The target was 50S ribosomal protein L29.

Target sequence: MSELPTQGQINDLKAGQLDEVRAAWGLRLAAESQLSRLAKYKSMSPGMKDDQKRWLKQLVSANAVIDRILGA

Starting nanobody (VHH), numbered sequentially like the target: QVQLQESGGGLVQAGGSLRLSCAASRSLGFTKSTNWYRQPPGMQRELVATIFSDGSTKYADSVKGRFTISRDRARNTVYLQMNSLKPEDTGVYYCNARLINVEDFEEYDYWGQGTQVTVSS

This is the structural model for those sequences.
């Protein structure tokens, strides 16, 4: 996943929408990074499974914001 | 749930190249890895190549240096570039994705229907 939305993705956004997309993009990147780290373990502790669930919820929430604003 | 559709198979001469594609429908889950398997005639399905969520890759020894797995996130598509093909590479190639579903937080495997690759000598 790229660190930032492309210029084409943001060209028509108003200032408030741009701020919201940037924040969600950052949250998505963080969640994806942590989920990727956890995905490499063969077995996970209960704490790690709880972490996975929290990051997945964050990923879903961030994607919903991005999809609402950018239509994808 | 995700649907996977392979394409790009066909008949090719030894020494030739093919590029396989695995197009995925969108899902709300997290894809941990995407894998290419192949099933040679009369044999068990075997893992060929993997691309992990972080972009790292792994290959079966029999294909290292000849095959390259890659991903286009914008198109939700994973590719297998197959160079220097040998008759031994003949088989049905399957795409597989492992993902965590957002609804139940469980891990699932999804499989395509496969695409035939035939390498003639």
């Amino acid at each position: 996943m790229s660190e930032l939305p492309t210029q084409g993705q943001i060209n028509d956004l108003k200032a408030g929408q741009l701020d919201e997309v940037r924040a969600a993009w950052g949250l998505r990147l963080a969640a994806e990074s942590q989920l990727s780290r956890l995905a490499k373990y063969k077995s996970m502790s209960p704490g790690m499974k709880d972490d996975q669930k929290r990051w997945l919820k964050q990923l879903v929430s961030a994607n919903a914001v991005i999809d609402r604003i950018l239509g994808a | 749930q995700v649907q996977l559709q392979e394409s790009g198979g066909g008949l090719v001469q030894a020494g030739g190249s093919l590029r396989l594609s695995c197009a995925a429908s969108r899902s709300l889950g997290f894809t941990k890895s995407t894998n290419w398997y192949r099933q040679p005639p009369g044999m068990q399905r075997e893992l060929v190549a993997t691309i992990f969520s972080d972009g790292s890759t792994k290959y079966a020894d029999s294909v290292k240096g000849r095959f390259t797995i890659s991903r286009d996130r914008a198109r939700n598509t994973v590719y297998l570039q197959m160079n220097s093909l040998k008759p031994e590479d003949t088989g049905v190639y399957y795409c597989n994705a492992r993902l965590i579903n957002v609804e139940d937080f469980e891990e699932y495997d999804y499989w395509g229907q496969g695409t035939q690759v035939t390498v003639s000598s």

All structures and outcomes below are computed predictions rather than measurements, and real binding may differ.

The starting design, which served as the reference, first received F30L+S53A. In the binder's CDR1, F30 lay against target L35, S36 and L59, while S53 in CDR2 hydrogen-bonded to target S36. The prediction was a loss in affinity. No reliable pose emerged, perhaps because leucine offered less surface than the ring and alanine lacked the hydroxyl.

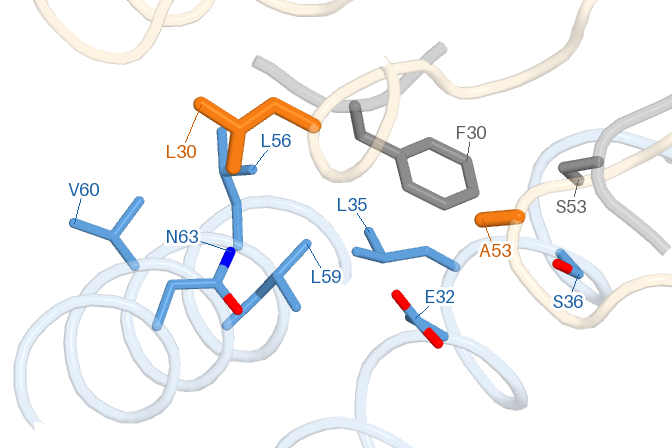
F30L+S53A near target L35, S36 and L59, with old side chains gray, new ones orange and target residues blue. Only one of the repeated predictions is pictured each time, with dashes for its possible hydrogen bonds; the discussion ignores those that don't recur across predictions.

F30K+F52I+S56E replaced the same ring and two CDR2 residues: F52, without a stable contact, and S56, which grazed target K40. The variant was predicted to bind far more loosely than the reference. It could not be placed with confidence, and a charge among the target's leucines was a plausible cause.

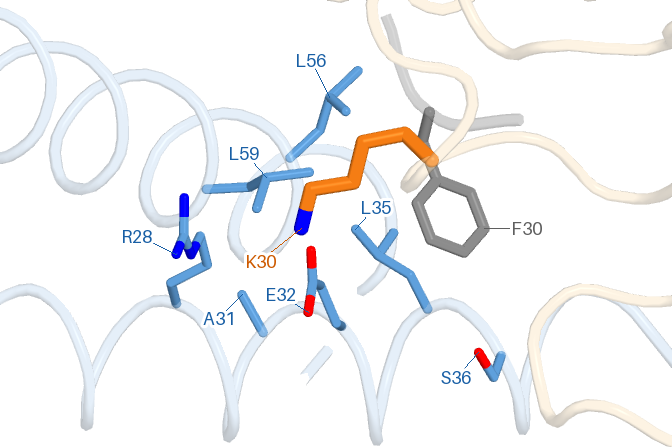
F30K, overlaid on the reference pose, near target L35, S36 and L59.

F52I+D54Y+F105Y altered the binder's D54, salt-bridged to target K40, and F105 in CDR3, which rested on target K53, L56 and K57, along with F52. These edits weakened modelled binding. I52 made no lasting contact, Y54 traded the salt bridge for packing on target S36 and K40, and Y105 kept target K53 and L56 but lost K57. Packing apparently did not compensate for the charge pair.

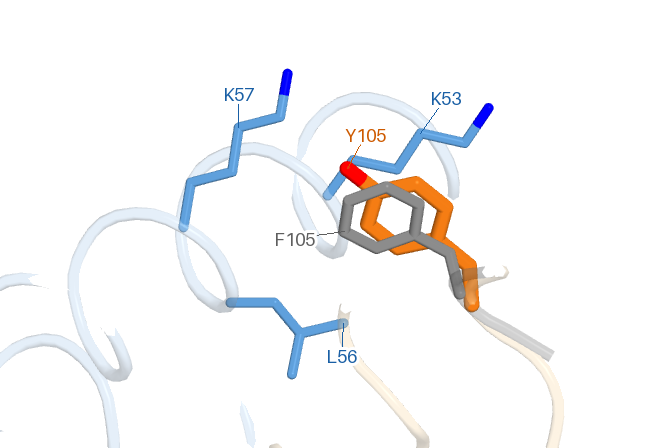
F105Y beside target K53, L56 and K57.

F30L+V102L+F105R changed both interface phenylalanines and the binder's V102, which sat against target L56 and V60. The combination appeared to hurt predicted binding severely. No pose was well defined; two rings had gone, and arginine may have been repelled by the target's lysines.

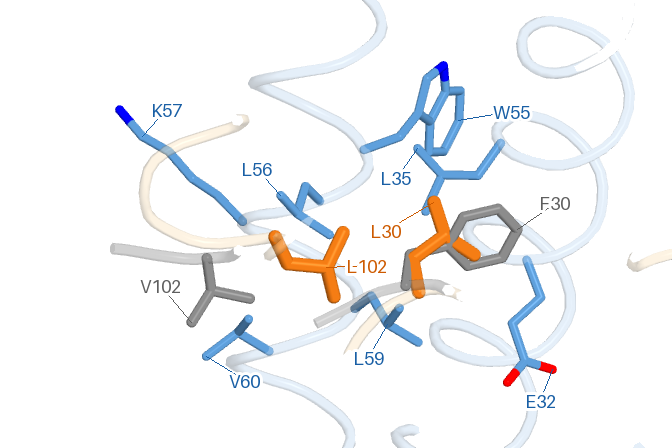
F30L+V102L, overlaid on the reference pose, near target L35, L56, L59 and V60.

T31I+K32P edited CDR1, where T31 had no persistent contact and K32 leaned on target A39. The computed result was a drop in affinity. The placement became uncertain, possibly because proline constrained the backbone close to the binder's F30.

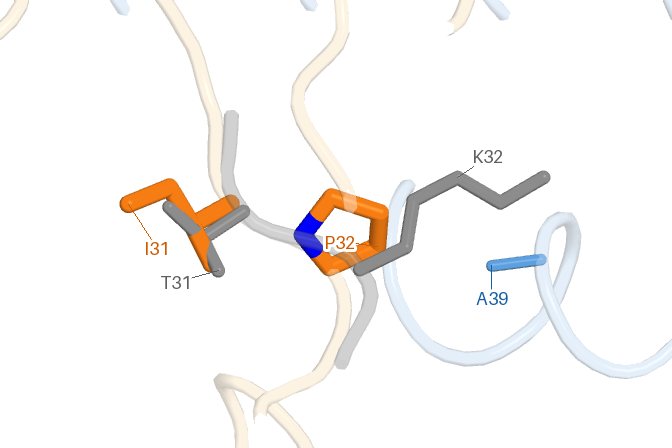
T31I+K32P near target A39.

F30M+I100H+N101F combined another replacement of F30 with edits in CDR3, where I100 packed against target Q52 and N101 brushed target L56. A much looser binder was predicted. No dependable pose remained, and flexible methionine, polar histidine or bulky phenylalanine could each have disturbed the fit.

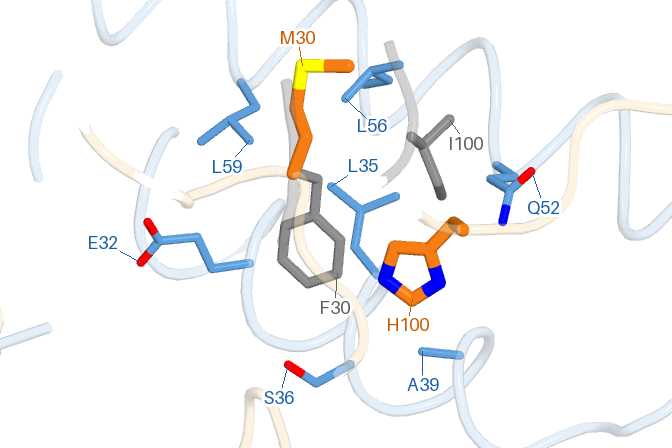
F30M+I100H, overlaid on the reference pose, near target L35, Q52 and L59.

D54T+V102T+F105R changed the binder's partner for target K40 and two residues bearing on target L56. Introduced into the reference, they loosened predicted binding. The pose shifted: T54 only skimmed target S36 and K40, T102 held only target V60, and R105 packed on target K53 and L56 with its charge close to that lysine's. Binder K32 and I100 lost target A39 and Q52, respectively. Framework R73 gained packing and a salt bridge with target E3, apparently too little to offset these costs.

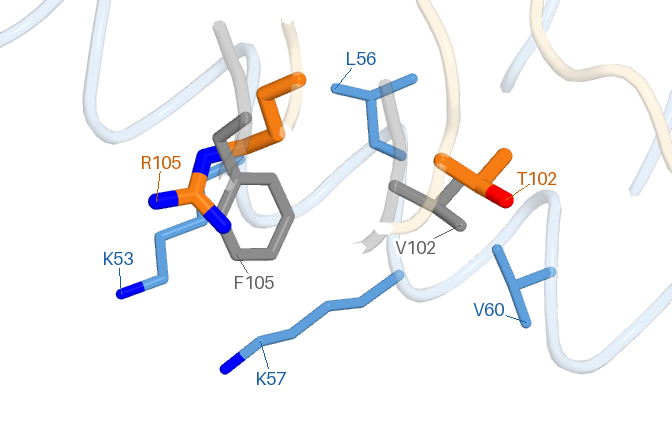
V102T+F105R beside target K53, L56, K57 and V60.

F30R+D54N+S56E replaced the ring on target L35 and L59 and both binder residues beside target K40. Modelled binding suffered greatly. There was no trustworthy pose, but arginine probably suited the leucines poorly, and neutral asparagine could not preserve the salt bridge.

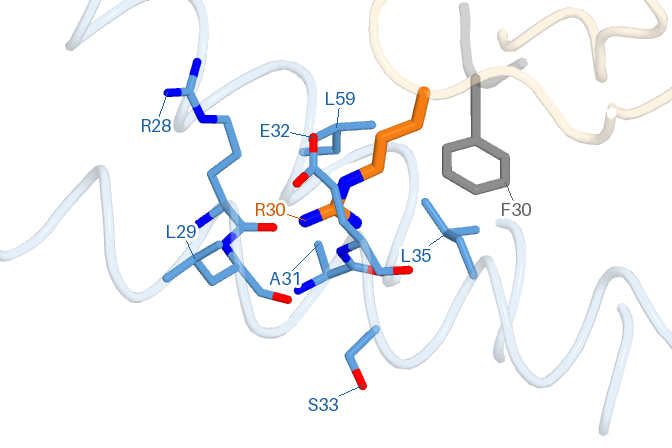
F30R, overlaid on the reference pose, near target E32, L35 and L59.

F30P+N101P+F105I altered the phenylalanines lying on target L35 and L56, plus the lightly engaged binder N101. A large loss in affinity was predicted. The binder found no clear position, as might follow from removing both rings while constraining two loops with proline.

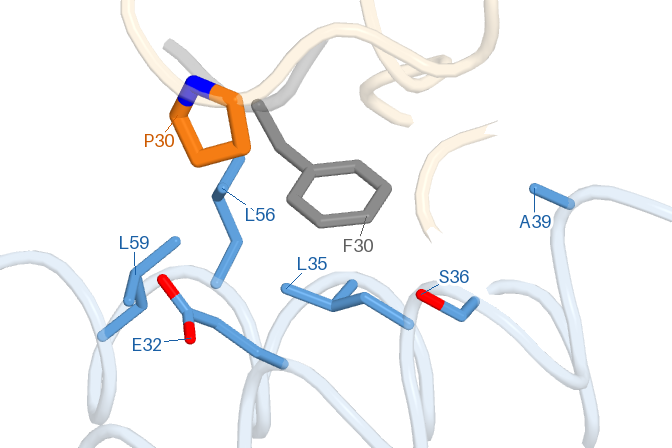
F30P, overlaid on the reference pose, near target L35, S36 and L59.

S53Q+I100D+F105E changed the binder's hydrogen-bond partner for target S36 and its hydrophobic contacts around target Q52 and L56. The variant was computed to be far weaker than the reference. No convincing pose formed. Acids might seem suited to target K53 and K57, but this patch may have needed nonpolar cover, including over the lysines' hydrocarbon stems.

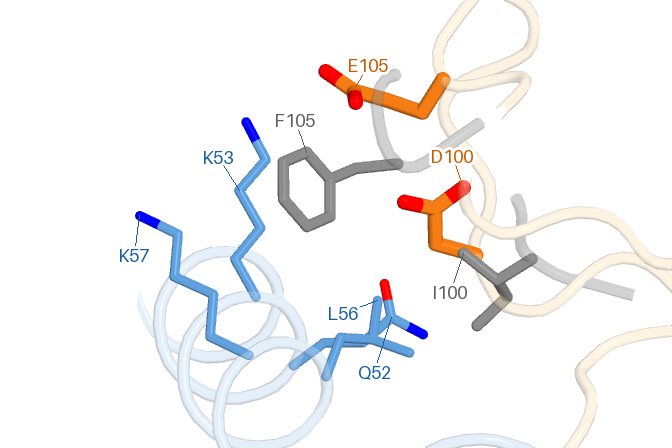
I100D+F105E near target Q52, K53, L56 and K57.

R26F+L28I+F52Y addressed the periphery, where binder R26 and L28 faintly touched target A72 and V60, respectively, and F52 was unengaged. The edits reduced predicted binding. None of the new residues held a contact, and such small interface changes did not explain the result.

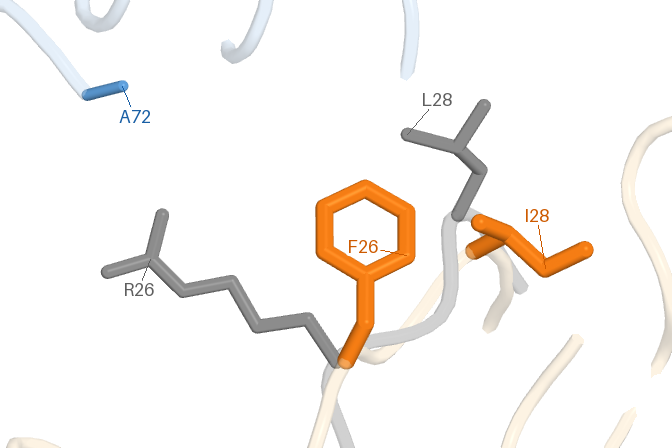
R26F+L28I near target A72.

F30Y+F52I added a hydroxyl to the ring on target L35, S36 and L59 and again replaced the unengaged F52. The pair appeared to harm modelled binding badly. No reliable pose survived. Since F52I had earlier been compatible with a defined pose, suspicion fell on the tyrosine, whose hydroxyl may not have fitted among the leucines.

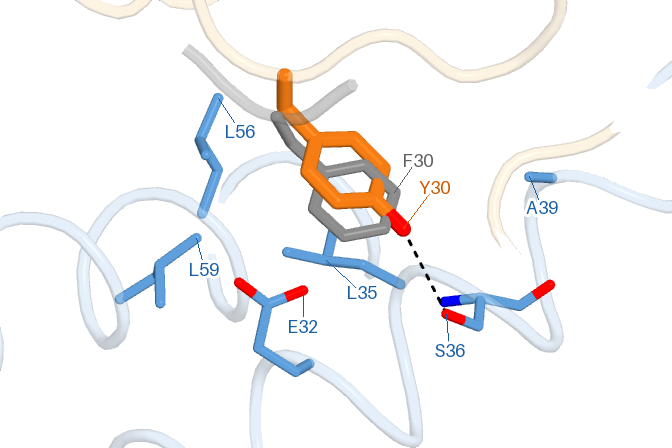
F30Y near target L35, S36 and L59.

L28V+T31I+I100V changed two marginal CDR1 residues and the isoleucine against target Q52. The prediction was a gain in affinity, and this variant became the reference. V100 packed on target Q52 and L56, and binder K32 gained a hydrogen bond to target Q52, although binder F30 lost target L59. Neither V28 nor I31 held a contact. The shorter valine may have let CDR3 settle closer, but no edit was isolated. The tolerance of I31 also suggested that K32P had caused the earlier loss.

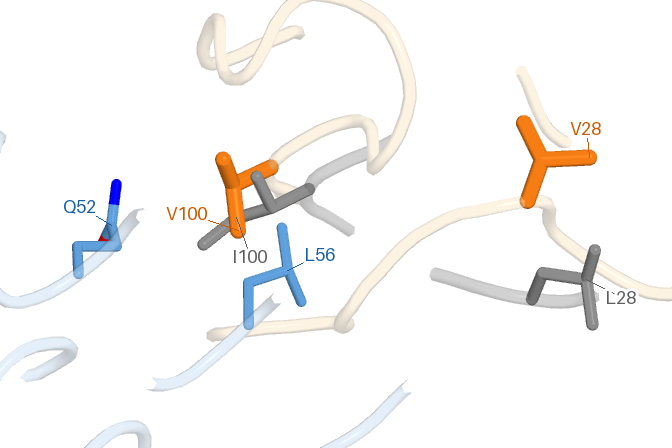
L28V+I100V near target Q52 and L56.

S56Y+F105M replaced binder S56, now hydrogen-bonded to target K40, and the ring on target K53, L56 and K57. Binding was predicted to be much looser than with the new reference. The pose was unresolved; tyrosine may have crowded the lysine, while methionine lacked a flat packing face.

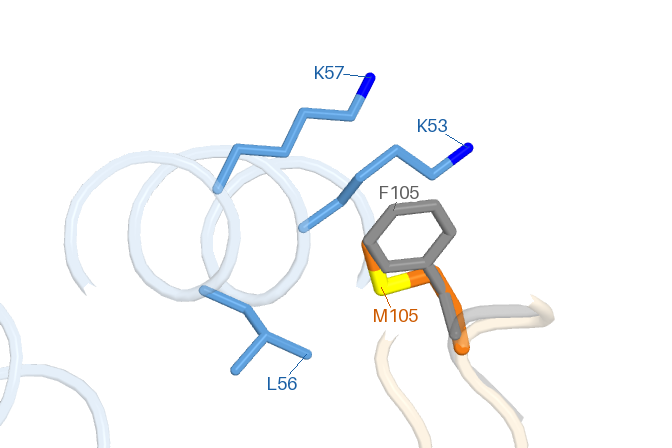
F105M near target K53, L56 and K57.

F30L+D54F+F105Y altered the binder's contacts with target L35, target K40 and the patch around target L56. These edits sharply weakened computed binding. No pose was credible, consistent with earlier variants lacking the F30 ring or the D54 charge.

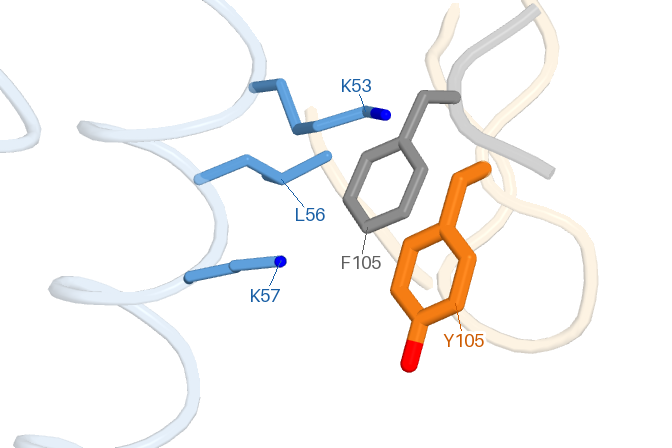
F105Y, overlaid on the reference pose, near target K53, L56 and K57.

S56D+N101S changed the serine bonded to target K40 and the asparagine grazing target L56. The pair appeared to help predicted binding and was carried into the reference. D56 packed on target K40 and formed a salt bridge with it, while S101 still only grazed target L56. Binder F30 regained target L59, and binder E107 hydrogen-bonded to target Q52. A second acid beside the lysine was a plausible source of the gain. S56E had appeared only alongside F30 edits, so its losses did not contradict this.

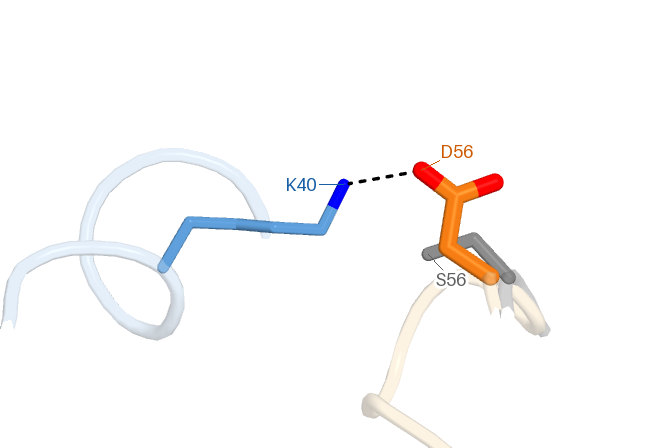
S56D beside target K40.

F52H+V102A+E107D replaced binder F52, by now packed on target K40, V102 on target L56 and V60, and E107, bonded to target Q52. Affinity was predicted to rise, and the variant became the reference. H52 and D107 held no steady contacts, and A102 kept only target L56. Binder K32 lost its bond to target Q52, and D56 its packing on target K40. However, binder R26 gained a salt bridge to target D67, and F30 packed on target S36. Smaller side chains may have let CDR1 seat better, though the contacts did not fully explain the gain.

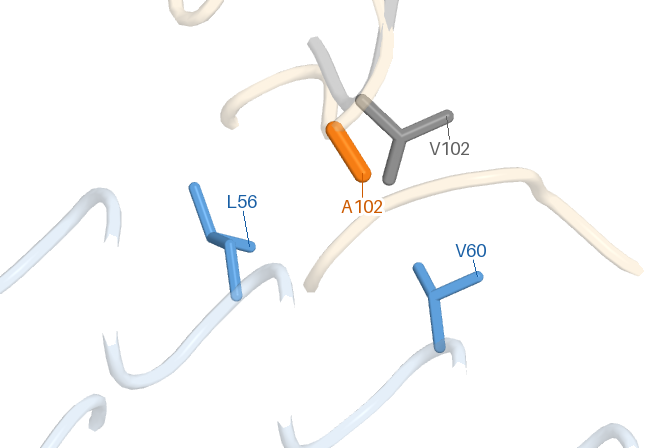
V102A beside target L56 and V60.

This design, carrying L28V+T31I+F52H+S56D+I100V+N101S+V102A+E107D, was the best overall, with a confidently modelled interface and far better predicted binding than the start.

Its sequence was: QVQLQESGGGLVQAGGSLRLSCAASRSVGFIKSTNWYRQPPGMQRELVATIHSDGDTKYADSVKGRFTISRDRARNTVYLQMNSLKPEDTGVYYCNARLVSAEDFEDYDYWGQGTQVTVSS

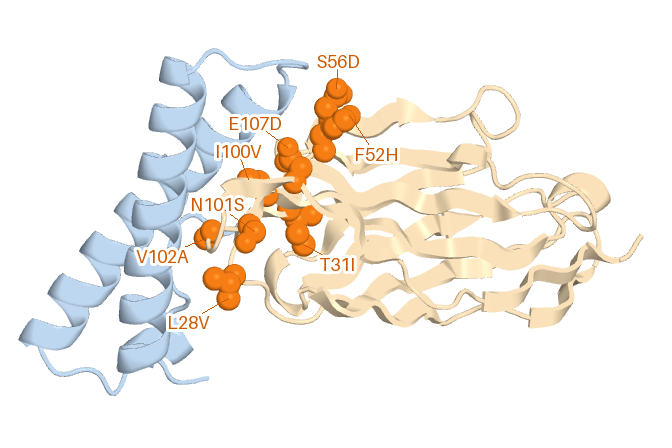
The whole final complex, with the target pale blue, the binder pale orange and side chains differing from the start as orange spheres.

The predictions favored a binder covering the target's helical, leucine-rich surface with nonpolar side chains. Phenylalanine was preferred at binder position 30, against target E32, L35, S36 and L59, and at 105, against target K53 and L56. Every variant replacing either fared worse, although always with other edits present. Small nonpolar residues suited binder positions 100 and 102, with valine on target Q52 and L56 and alanine on target L56, while binder K32 rested on target A39.

Around this core, the models favored matched polar partners: binder S53 for target S36, D54 for target K40, R26 for target D67, and R73 for target E32, with R73 also packing on target M1. Aspartate at binder position 56 accompanied a gain, though its salt bridge was not among the final design's main contacts. The predictions argued against charges or hydroxyls at the two phenylalanine sites, prolines in the contacting loops, and loss of the acid at binder position 54.